Scientist: What is the target here?

Colleague: An ABM domain-containing protein from Alphaproteobacteria; the sequence may be only one domain of it. The binder is a 75-residue minibinder built mostly of helices.

Scientist: And the site?

Colleague: Mostly a helical surface with small, greasy and charged residues side by side, bordered by strand and loop residues. Everything we discuss, structures and binding outcomes alike, is computed; nothing has been measured.

Scientist: Here are the two starting sequences.
Target: MYVRVTTFEVEPASLDKLSEKIVKMAPIAKALPGVLDIYVAWRSDGHGVVVAAYASEGAAMKAVARLQAVWGELAGLLKSAPRTNSYESVEHIFG
Starting binder: SLNDEKLFKVLKEEVRKIYQSPGVYDEDQVNEIIDYWKKLVKESKEKLRKGVEIYYGQVGLDAKKPLETVDYYLN

The two are predicted to dock like this:
Amino acid sequence: MYVRVTTFEVEPASLDKLSEKIVKMAPIAKALPGVLDIYVAWRSDGHGVVVAAYASEGAAMKAVARLQAVWGELAGLLKSAPRTNSYESVEHIFG
Amino acid sequence: SLNDEKLFKVLKEEVRKIYQSPGVYDEDQVNEIIDYWKKLVKESKEKLRKGVEIYYGQVGLDAKKPLETVDYYLN
Repeated sequence: MYVRVTTFEVEPASLDKLSEKIVKMAPIAKALPGVLDIYVAWRSDGHGVVVAAYASEGAAMKAVARLQAVWGELAGLLKSAPRTNSYESVEHIFG
Repeated sequence: SLNDEKLFKVLKEEVRKIYQSPGVYDEDQVNEIIDYWKKLVKESKEKLRKGVEIYYGQVGLDAKKPLETVDYYLN
């Protein structure tokens, strides 16, 4: 199991549009091979996070390549480039 | 153009290094990223710079060197 945590920030006025784009692009994320689970969460101040779990590092790196256009569609809403940290050691507490 | 060809040859080598960790290398994934960037540069240098920044942020690396490469070849 391999986890990627991406932090992002949008203007609070853009949160409804952010939500709309996430829902529209969810099928692309669901179709990624080796994705186990993805959570997108945000605060009313515009700070957000994507937590994605993958079967392997290889699956995660395939997802990075496949999701470049998705992040490109979000780029106009973002205040800065998103930042990602990767974690190769994972405990699944409820599984 | 010739400058575009040189640019993407250098960028592809840099991206290939990221994917060369044991168990993760895949030339198709490198090509997918480079082909997307080739699409962006047709729109503008600024679009390409943004795409490079986003990618390097997602792989947890500093984008300074690849952005300098873009600026060198696309003045």

Colleague: On the target, helix residues Met61 to Ala75 form the centre, with Arg4 and Thr84 to Ser86 on strands at one edge. On the binder, Tyr19, Gln29, Glu32, Ile33 and Tyr36 cover one part, while Lys50, Ile54, Tyr55, Gly57 and Gln58 cover the other.

Scientist: Before I put V24T, E32F and I33Y on the order sheet, tell me: do they hurt binding to the target? In the binder, loop Val24 touches target Glu57. On helix 2, Glu32 forms a salt bridge with Arg66 and also contacts Ala65, which Ile33 covers.

Colleague: Yes, predicted binding suffers, so the starting design stays the working design. The model finds no reliable placement for this variant, so new contacts can't be read. One plausible reason is that Phe32 has no charge to offer Arg66.

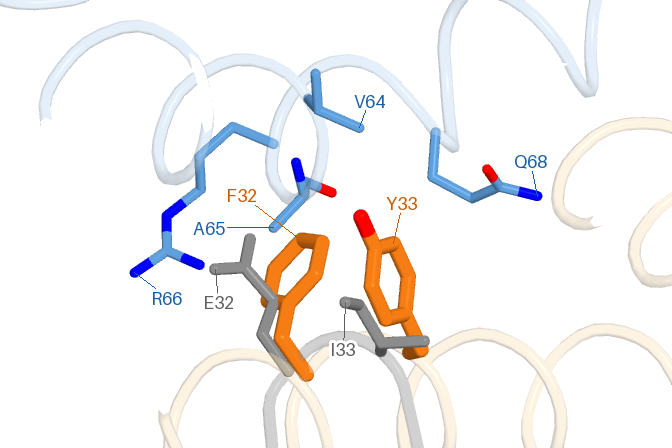
Close-up of I33Y and E32F near target Val64, Ala65, Arg66 and Gln68, with the old side chains gray, the new ones orange and the target blue. Only one of the repeated predictions is pictured each time, with dashes for its possible hydrogen bonds; the text counts only contacts that most of the models share.

Scientist: Any binding benefit from Y19L, I54D and G60Y together? Tyr19 on helix 1 lies against Met61 and hydrogen-bonds to its backbone. Ile54 on helix 3 sits among Trp71, Ala75 and Pro82. Gly60, in a loop, only grazes Thr84.

Colleague: None. The combination is a predicted liability, and the working design is unchanged. Its pose is too uncertain to give contacts, but Asp54 would put a negative charge in a greasy patch, which may well be part of the problem.

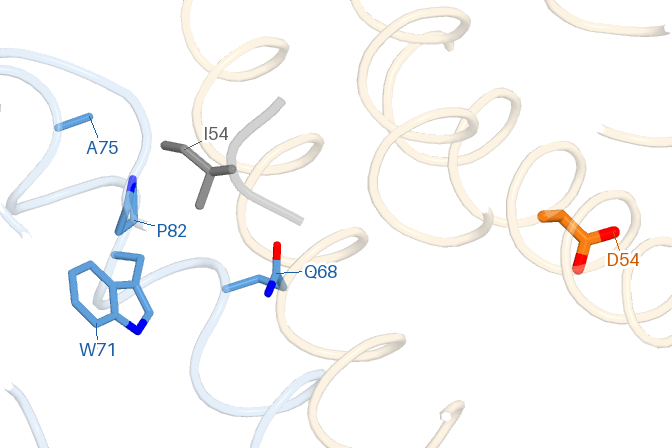
Close-up of I54D, laid onto the earlier design's pose, near target Gln68, Trp71, Ala75 and Pro82.

Scientist: Predict the outcome of Q29D with V59Y on complex formation with the target. Gln29, on helix 2, rests on Lys62 and hydrogen-bonds to its backbone. Val59, on helix 3, lightly touches Met61 and Val64.

Colleague: Complex formation is predicted to be disfavoured, and we keep the working design. Again there is no trustworthy pose. Charge alone doesn't explain it, since an Asp near Lys62 might look attractive, so I'd leave the cause open.

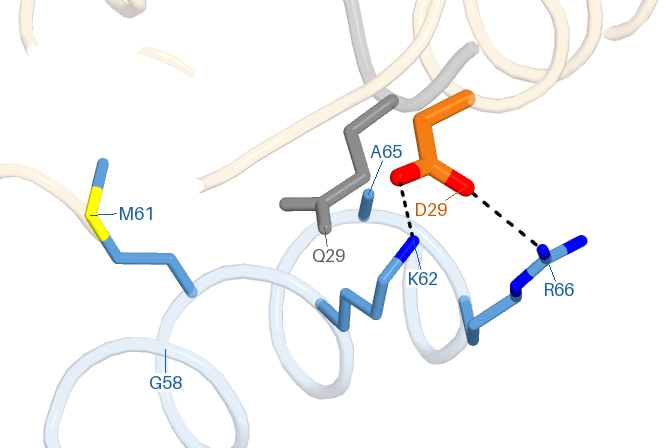
Close-up of Q29D near target Gly58, Met61, Lys62, Ala65 and Arg66.

Scientist: Before I put Y19L, E32M and Y55K on the order sheet, tell me: do they hurt binding? Tyr19 and Glu32 hold Met61 and Arg66 as before, and Tyr55 on helix 3 covers Val64 and Gln68.

Colleague: Yes, predicted binding suffers, and the working design stands. The variant can't be placed dependably. Like Phe before it, Met at 32 lacks the negative charge that pairs with Arg66, a likely contributor, though three mutations changed at once.

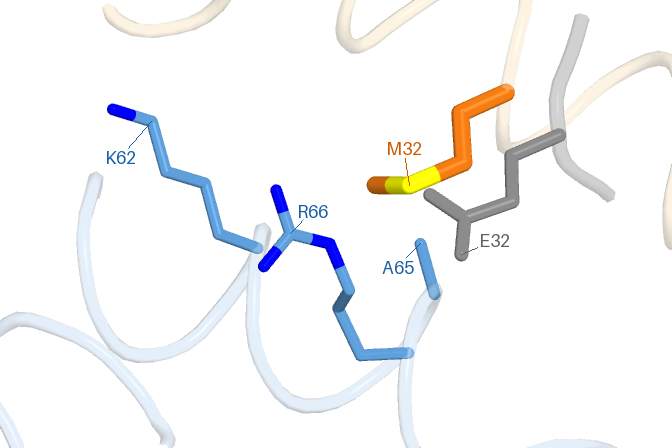
Close-up of E32M, laid onto the earlier design's pose, near target Lys62, Ala65 and Arg66.

Scientist: Any binding benefit from G57S plus G60Q? Gly57, at helix 3, shares a backbone-to-backbone hydrogen bond with Thr84, and Gly60 still just grazes that residue.

Colleague: No benefit, no harm, by prediction, so the pair isn't carried forward. Ser57 now hydrogen-bonds to the backbone of Pro82. Gln60 reaches Thr84 and Asn85, with hydrogen bonds to the Thr84 backbone and to Ser86. The lost backbone bond at 57 may offset those gains.

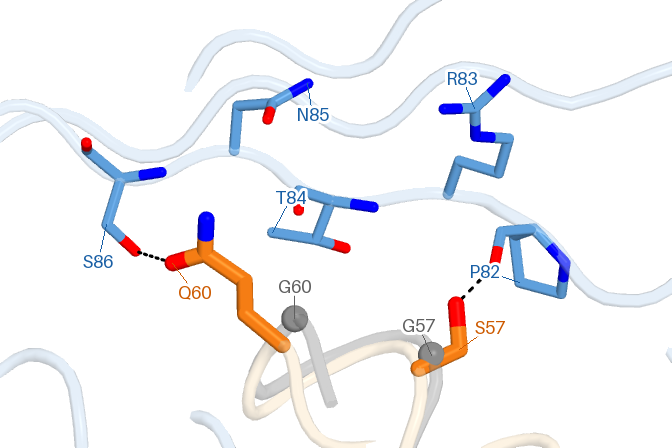
Close-up of G60Q and G57S near target Pro82, Arg83, Thr84, Asn85 and Ser86.

Scientist: Predict the outcome of Y36F, K50M and E53A on complex formation. Tyr36 on helix 2 lies over Gln68 and Ala69. On helix 3, Lys50 sits against Ala75 and Glu53 brushes Ala81.

Colleague: Predicted to leave complex formation unaffected, so the working design remains. Phe36 keeps Gln68 and Ala69 and adds Gly72, Met50 has a thinner contact with Ala75, and Ala53 still brushes Ala81. Keeping an aromatic ring at 36 probably helps preserve that contact.

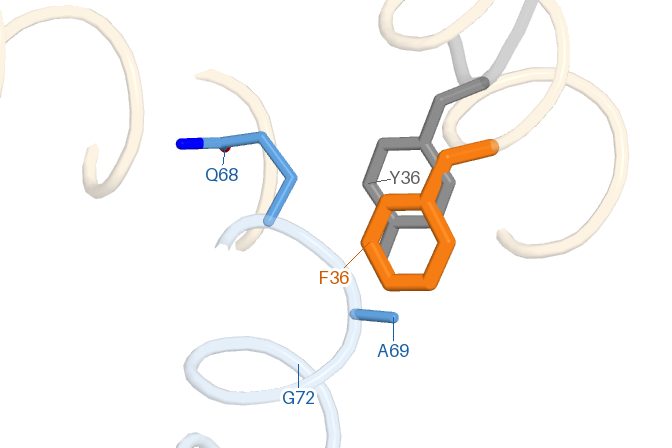
Close-up of Y36F near target Gln68, Ala69 and Gly72.

Scientist: Before I put V24A, Y55S and Q58W on the order sheet, tell me: do they hurt binding? Val24 touches Glu57 and Tyr55 covers Val64 and Gln68. Gln58 on helix 3 lies on Trp71, hydrogen-bonds to Gln68, and bonds to Arg4 through its own backbone.

Colleague: Yes, predicted binding suffers; the working design is kept. No pose is firm enough to interpret. Trp58 is bulky and can't replace all the polar character of Gln, while Ser55 gives up an aromatic ring. Either could matter, and this variant can't separate them.

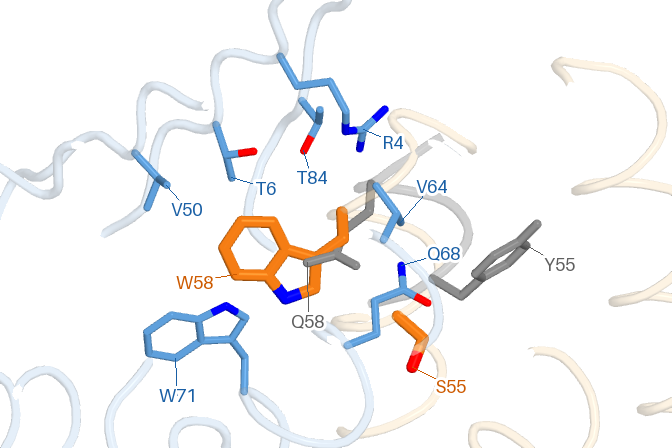
Close-up of Q58W and Y55S near target Arg4, Thr6, Val50, Val64, Gln68, Trp71 and Thr84.

Scientist: Any binding benefit from Y19H, V24A and K50R? Those side chains touch Met61, Glu57 and Ala75 respectively, and Tyr19 also has its hydrogen bond to the Met61 backbone.

Colleague: No benefit, no harm is predicted, and the working design doesn't change. His19 has only a faint contact with Met61, and Ala24 shifts to a faint one with Gly58. Arg50 stays on Ala75 and adds a hydrogen bond to its backbone, which may compensate for the weaker contacts elsewhere.

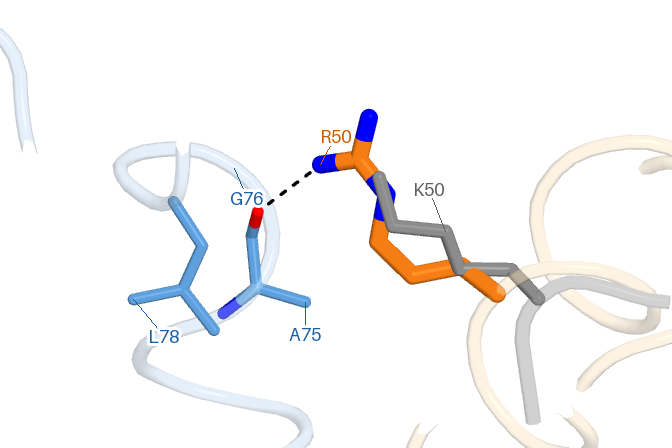
Close-up of K50R near target Ala75, Gly76 and Leu78.

Scientist: Predict the outcome of V59E alone on complex formation. Val59 makes only light contact with Met61 and Val64.

Colleague: Predicted to leave complex formation unaffected, so it isn't adopted. Glu59 forms a salt bridge with Arg4, as opposite charges allow. However, Tyr19 loses its packing and hydrogen bond at Met61, and Glu32 loses packing on Arg66. The new bridge is probably paid for elsewhere.

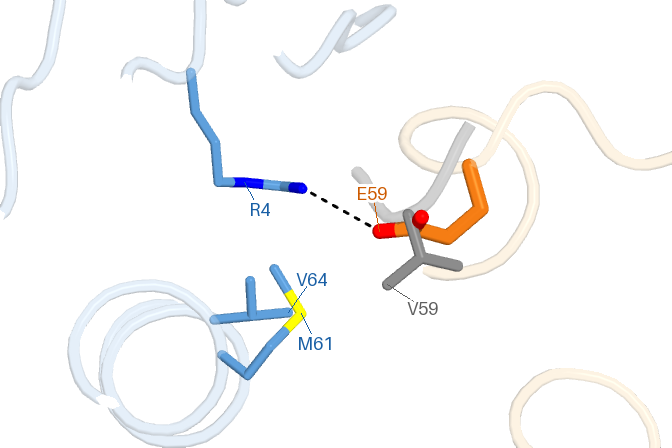
Close-up of V59E near target Arg4, Met61 and Val64.

Scientist: Before I put P22R and I33V on the order sheet, tell me: do they hurt binding? Pro22, on helix 1, has no steady target contact, and Ile33 covers Ala65.

Colleague: No, they are predicted to help, and this pair becomes the working design. Arg22 reaches Glu57 and Met61, while Val33 keeps Ala65 and adds Gln68. Gln58 also gains a side-chain hydrogen bond to Arg4. Arg22's charge suits Glu57, a plausible part of the gain, but the two mutations aren't separated.

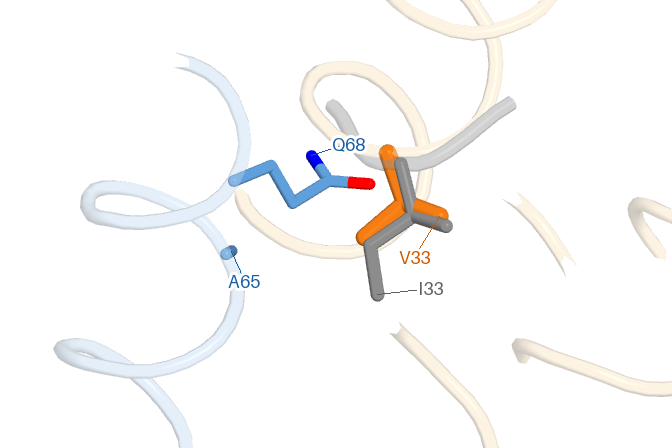
Close-up of I33V near target Ala65 and Gln68.

Scientist: Any binding benefit from Y36N and Q58W on that new background? Tyr36 covers Gln68 and Ala69. Gln58 now hydrogen-bonds to Arg4 and Thr84, keeps its backbone bond to Arg4, and lies on Trp71.

Colleague: None. It's a large predicted liability, and the working design stays put. The pose is unreliable. Trp58 would be hard pressed to reproduce Gln58's polar contacts, and Asn36 lacks the aromatic ring; the blame can't be divided.

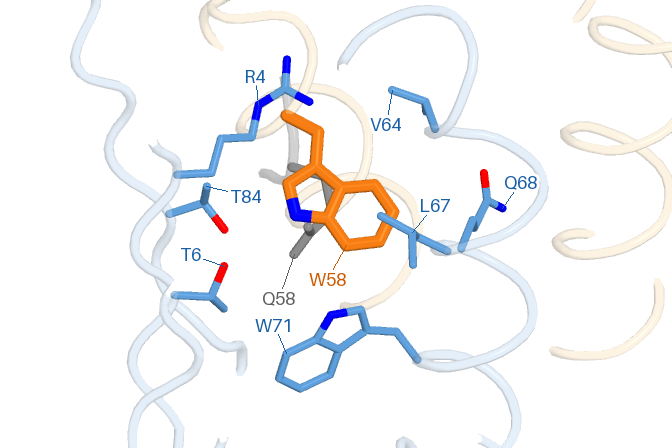
Close-up of Q58W near target Arg4, Thr6, Val64, Leu67, Gln68, Trp71 and Thr84.

Scientist: Predict the outcome of G60E, by itself, on complex formation. Gly60 has nothing beyond its slight touch on Thr84.

Colleague: Complex formation is predicted to be favoured, and G60E joins the working design. Glu60 contacts Thr84, Asn85 and Ser86, with hydrogen bonds to both the side chain and backbone of Ser86. A longer polar side chain seems to suit this polar edge, and here the gain belongs to one mutation.

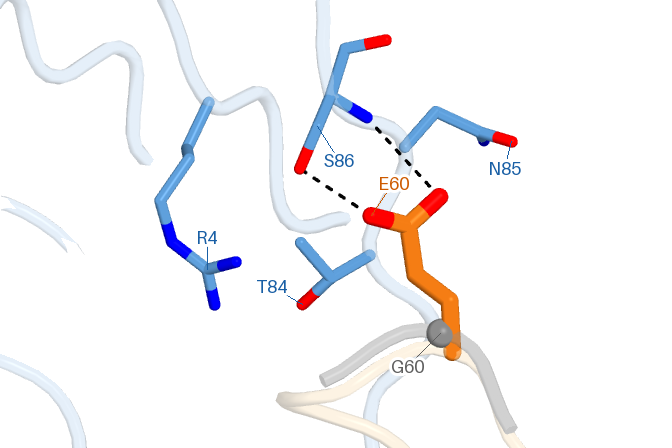
Close-up of G60E near target Arg4, Thr84, Asn85 and Ser86.

Scientist: Before I put Y36R and K50R on the order sheet, tell me: do they hurt binding? Tyr36 is still over Gln68 and Ala69, and Lys50 against Ala75.

Colleague: Yes, predicted binding suffers badly, so neither is kept. There's no dependable pose. K50R sat in an earlier neutral variant, so suspicion leans towards replacing the aromatic Tyr36 with a charged Arg, but that isn't proven.

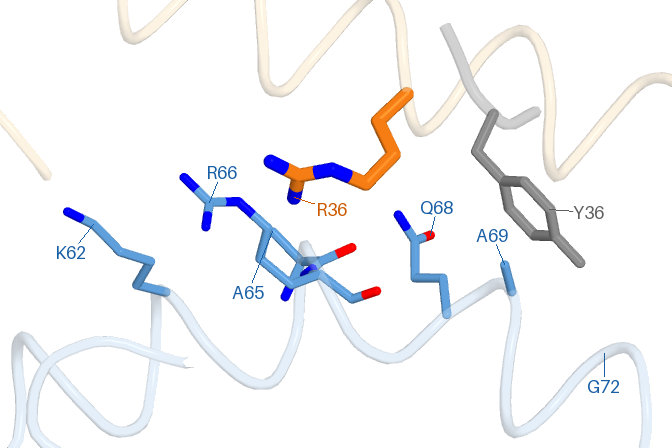
Close-up of Y36R, laid onto the earlier design's pose, near target Lys62, Ala65, Arg66, Gln68, Ala69 and Gly72.

Scientist: Any binding benefit from Q29P, Y55F and K65E? Gln29 rests on Lys62 and hydrogen-bonds to its backbone, Tyr55 covers Val64, and Lys65 on helix 4 has no steady target contact.

Colleague: Yes, a large predicted benefit, and all three enter the working design. Pro29 stays on Lys62 without the hydrogen bond, Phe55 stays on Val64, and Glu65 still touches nothing steadily. The contacts don't explain so large a gain, nor which mutation brings it.

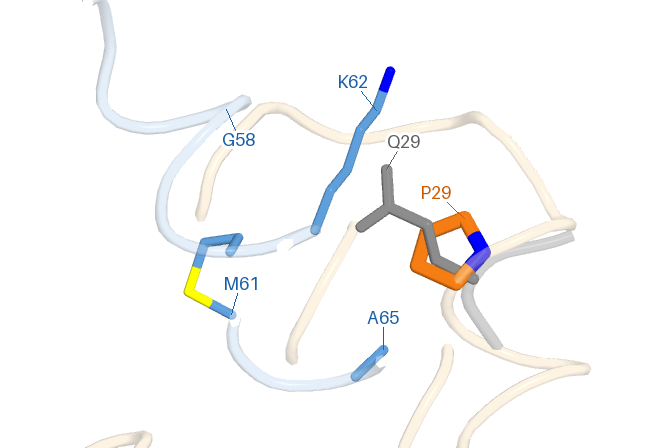
Close-up of Q29P near target Gly58, Met61, Lys62 and Ala65.

Scientist: Predict the outcome of Y19F, N31K and E60D on complex formation. Tyr19 has its Met61 packing and backbone hydrogen bond, Asn31 on helix 2 has no steady contact, and Glu60 holds Thr84, Asn85 and Ser86.

Colleague: Complex formation is predicted to be strongly disfavoured, and the working design is retained. Phe19 keeps Met61 but loses the hydrogen bond, Lys31 gains nothing, and Asp60 merely grazes Thr84. Asp has the same charge as Glu but is shorter, which may explain the lost reach at 60.

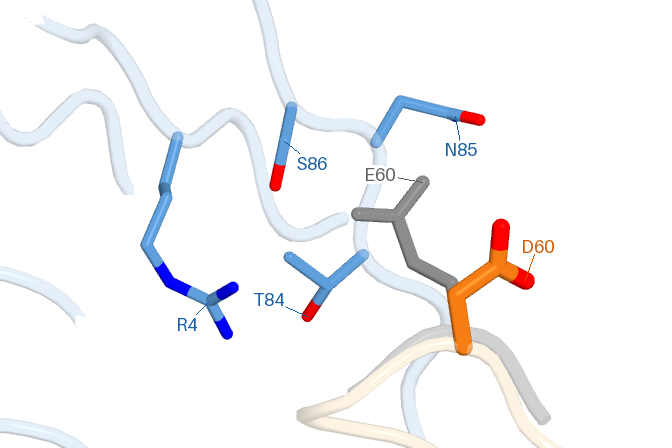
Close-up of E60D near target Arg4, Thr84, Asn85 and Ser86.

Scientist: Before I put P29L, V33T and Y36L on the order sheet, tell me: do they hurt binding? Pro29 rests on Lys62, Val33 on Ala65 and Gln68, and Tyr36 on Gln68 and Ala69.

Colleague: Yes, predicted binding suffers badly, and the working design holds. Leu29 actually touches more: Lys62, Ala65 and Arg66. But Thr33 swaps Ala65 for a hydrogen bond to Gln68, Leu36 loses Ala69, Tyr19 loses its hydrogen bond, and Glu32 loses its packing. Losing the aromatic ring at 36 may contribute.

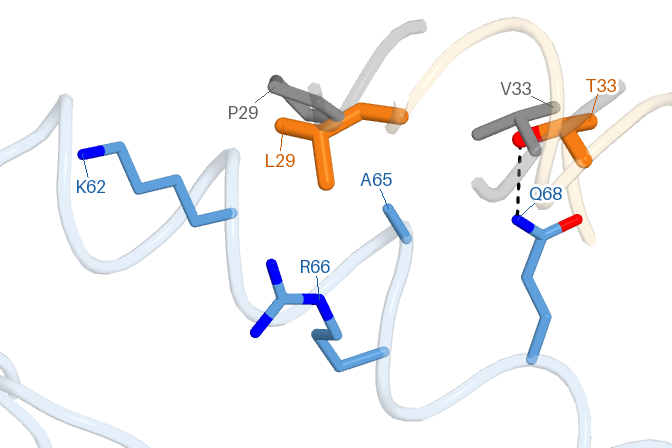
Close-up of P29L and V33T near target Lys62, Ala65, Arg66 and Gln68.

Scientist: So which design is best overall?

Colleague: The one carrying P22R, I33V, G60E, Q29P, Y55F and K65E, predicted to be far better than the start.
Final binder: SLNDEKLFKVLKEEVRKIYQSRGVYDEDPVNEVIDYWKKLVKESKEKLRKGVEIFYGQVELDAKEPLETVDYYLN

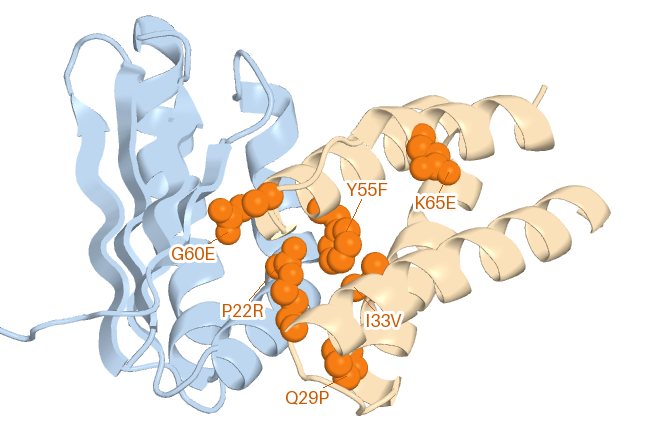
The whole final complex, with the target pale blue, the binder pale orange and the side chains that differ from the start shown as orange spheres.

Scientist: What does this target want from a binder?

Colleague: The predictions favor an acid at 32 facing Arg66, an aromatic at 36 over Gln68 and Ala69, and Tyr at 19 for Met61 and its backbone. They also favor Gln at 58, serving Arg4, Thr84 and Trp71, a greasy residue at 54 near Trp71, and an aromatic at 55 on Val64. Small, greasy Val fits 33, Pro works at 29, and Arg at 22 can reach Met61.

The clearest lesson is Glu at 60, tested alone: it is long enough to hold Thr84, Asn85 and Ser86. Val59 gains nothing overall from becoming Glu, even with a salt bridge to Arg4.

Avoid Trp at 58, uncharged residues at 32, Asp at 54, and Asn, Arg or Leu at 36. Those warnings come from grouped mutations, so they're strong hints, not proof. And don't simply count contacts: Leu29 touched more of the target in a variant predicted to be far worse.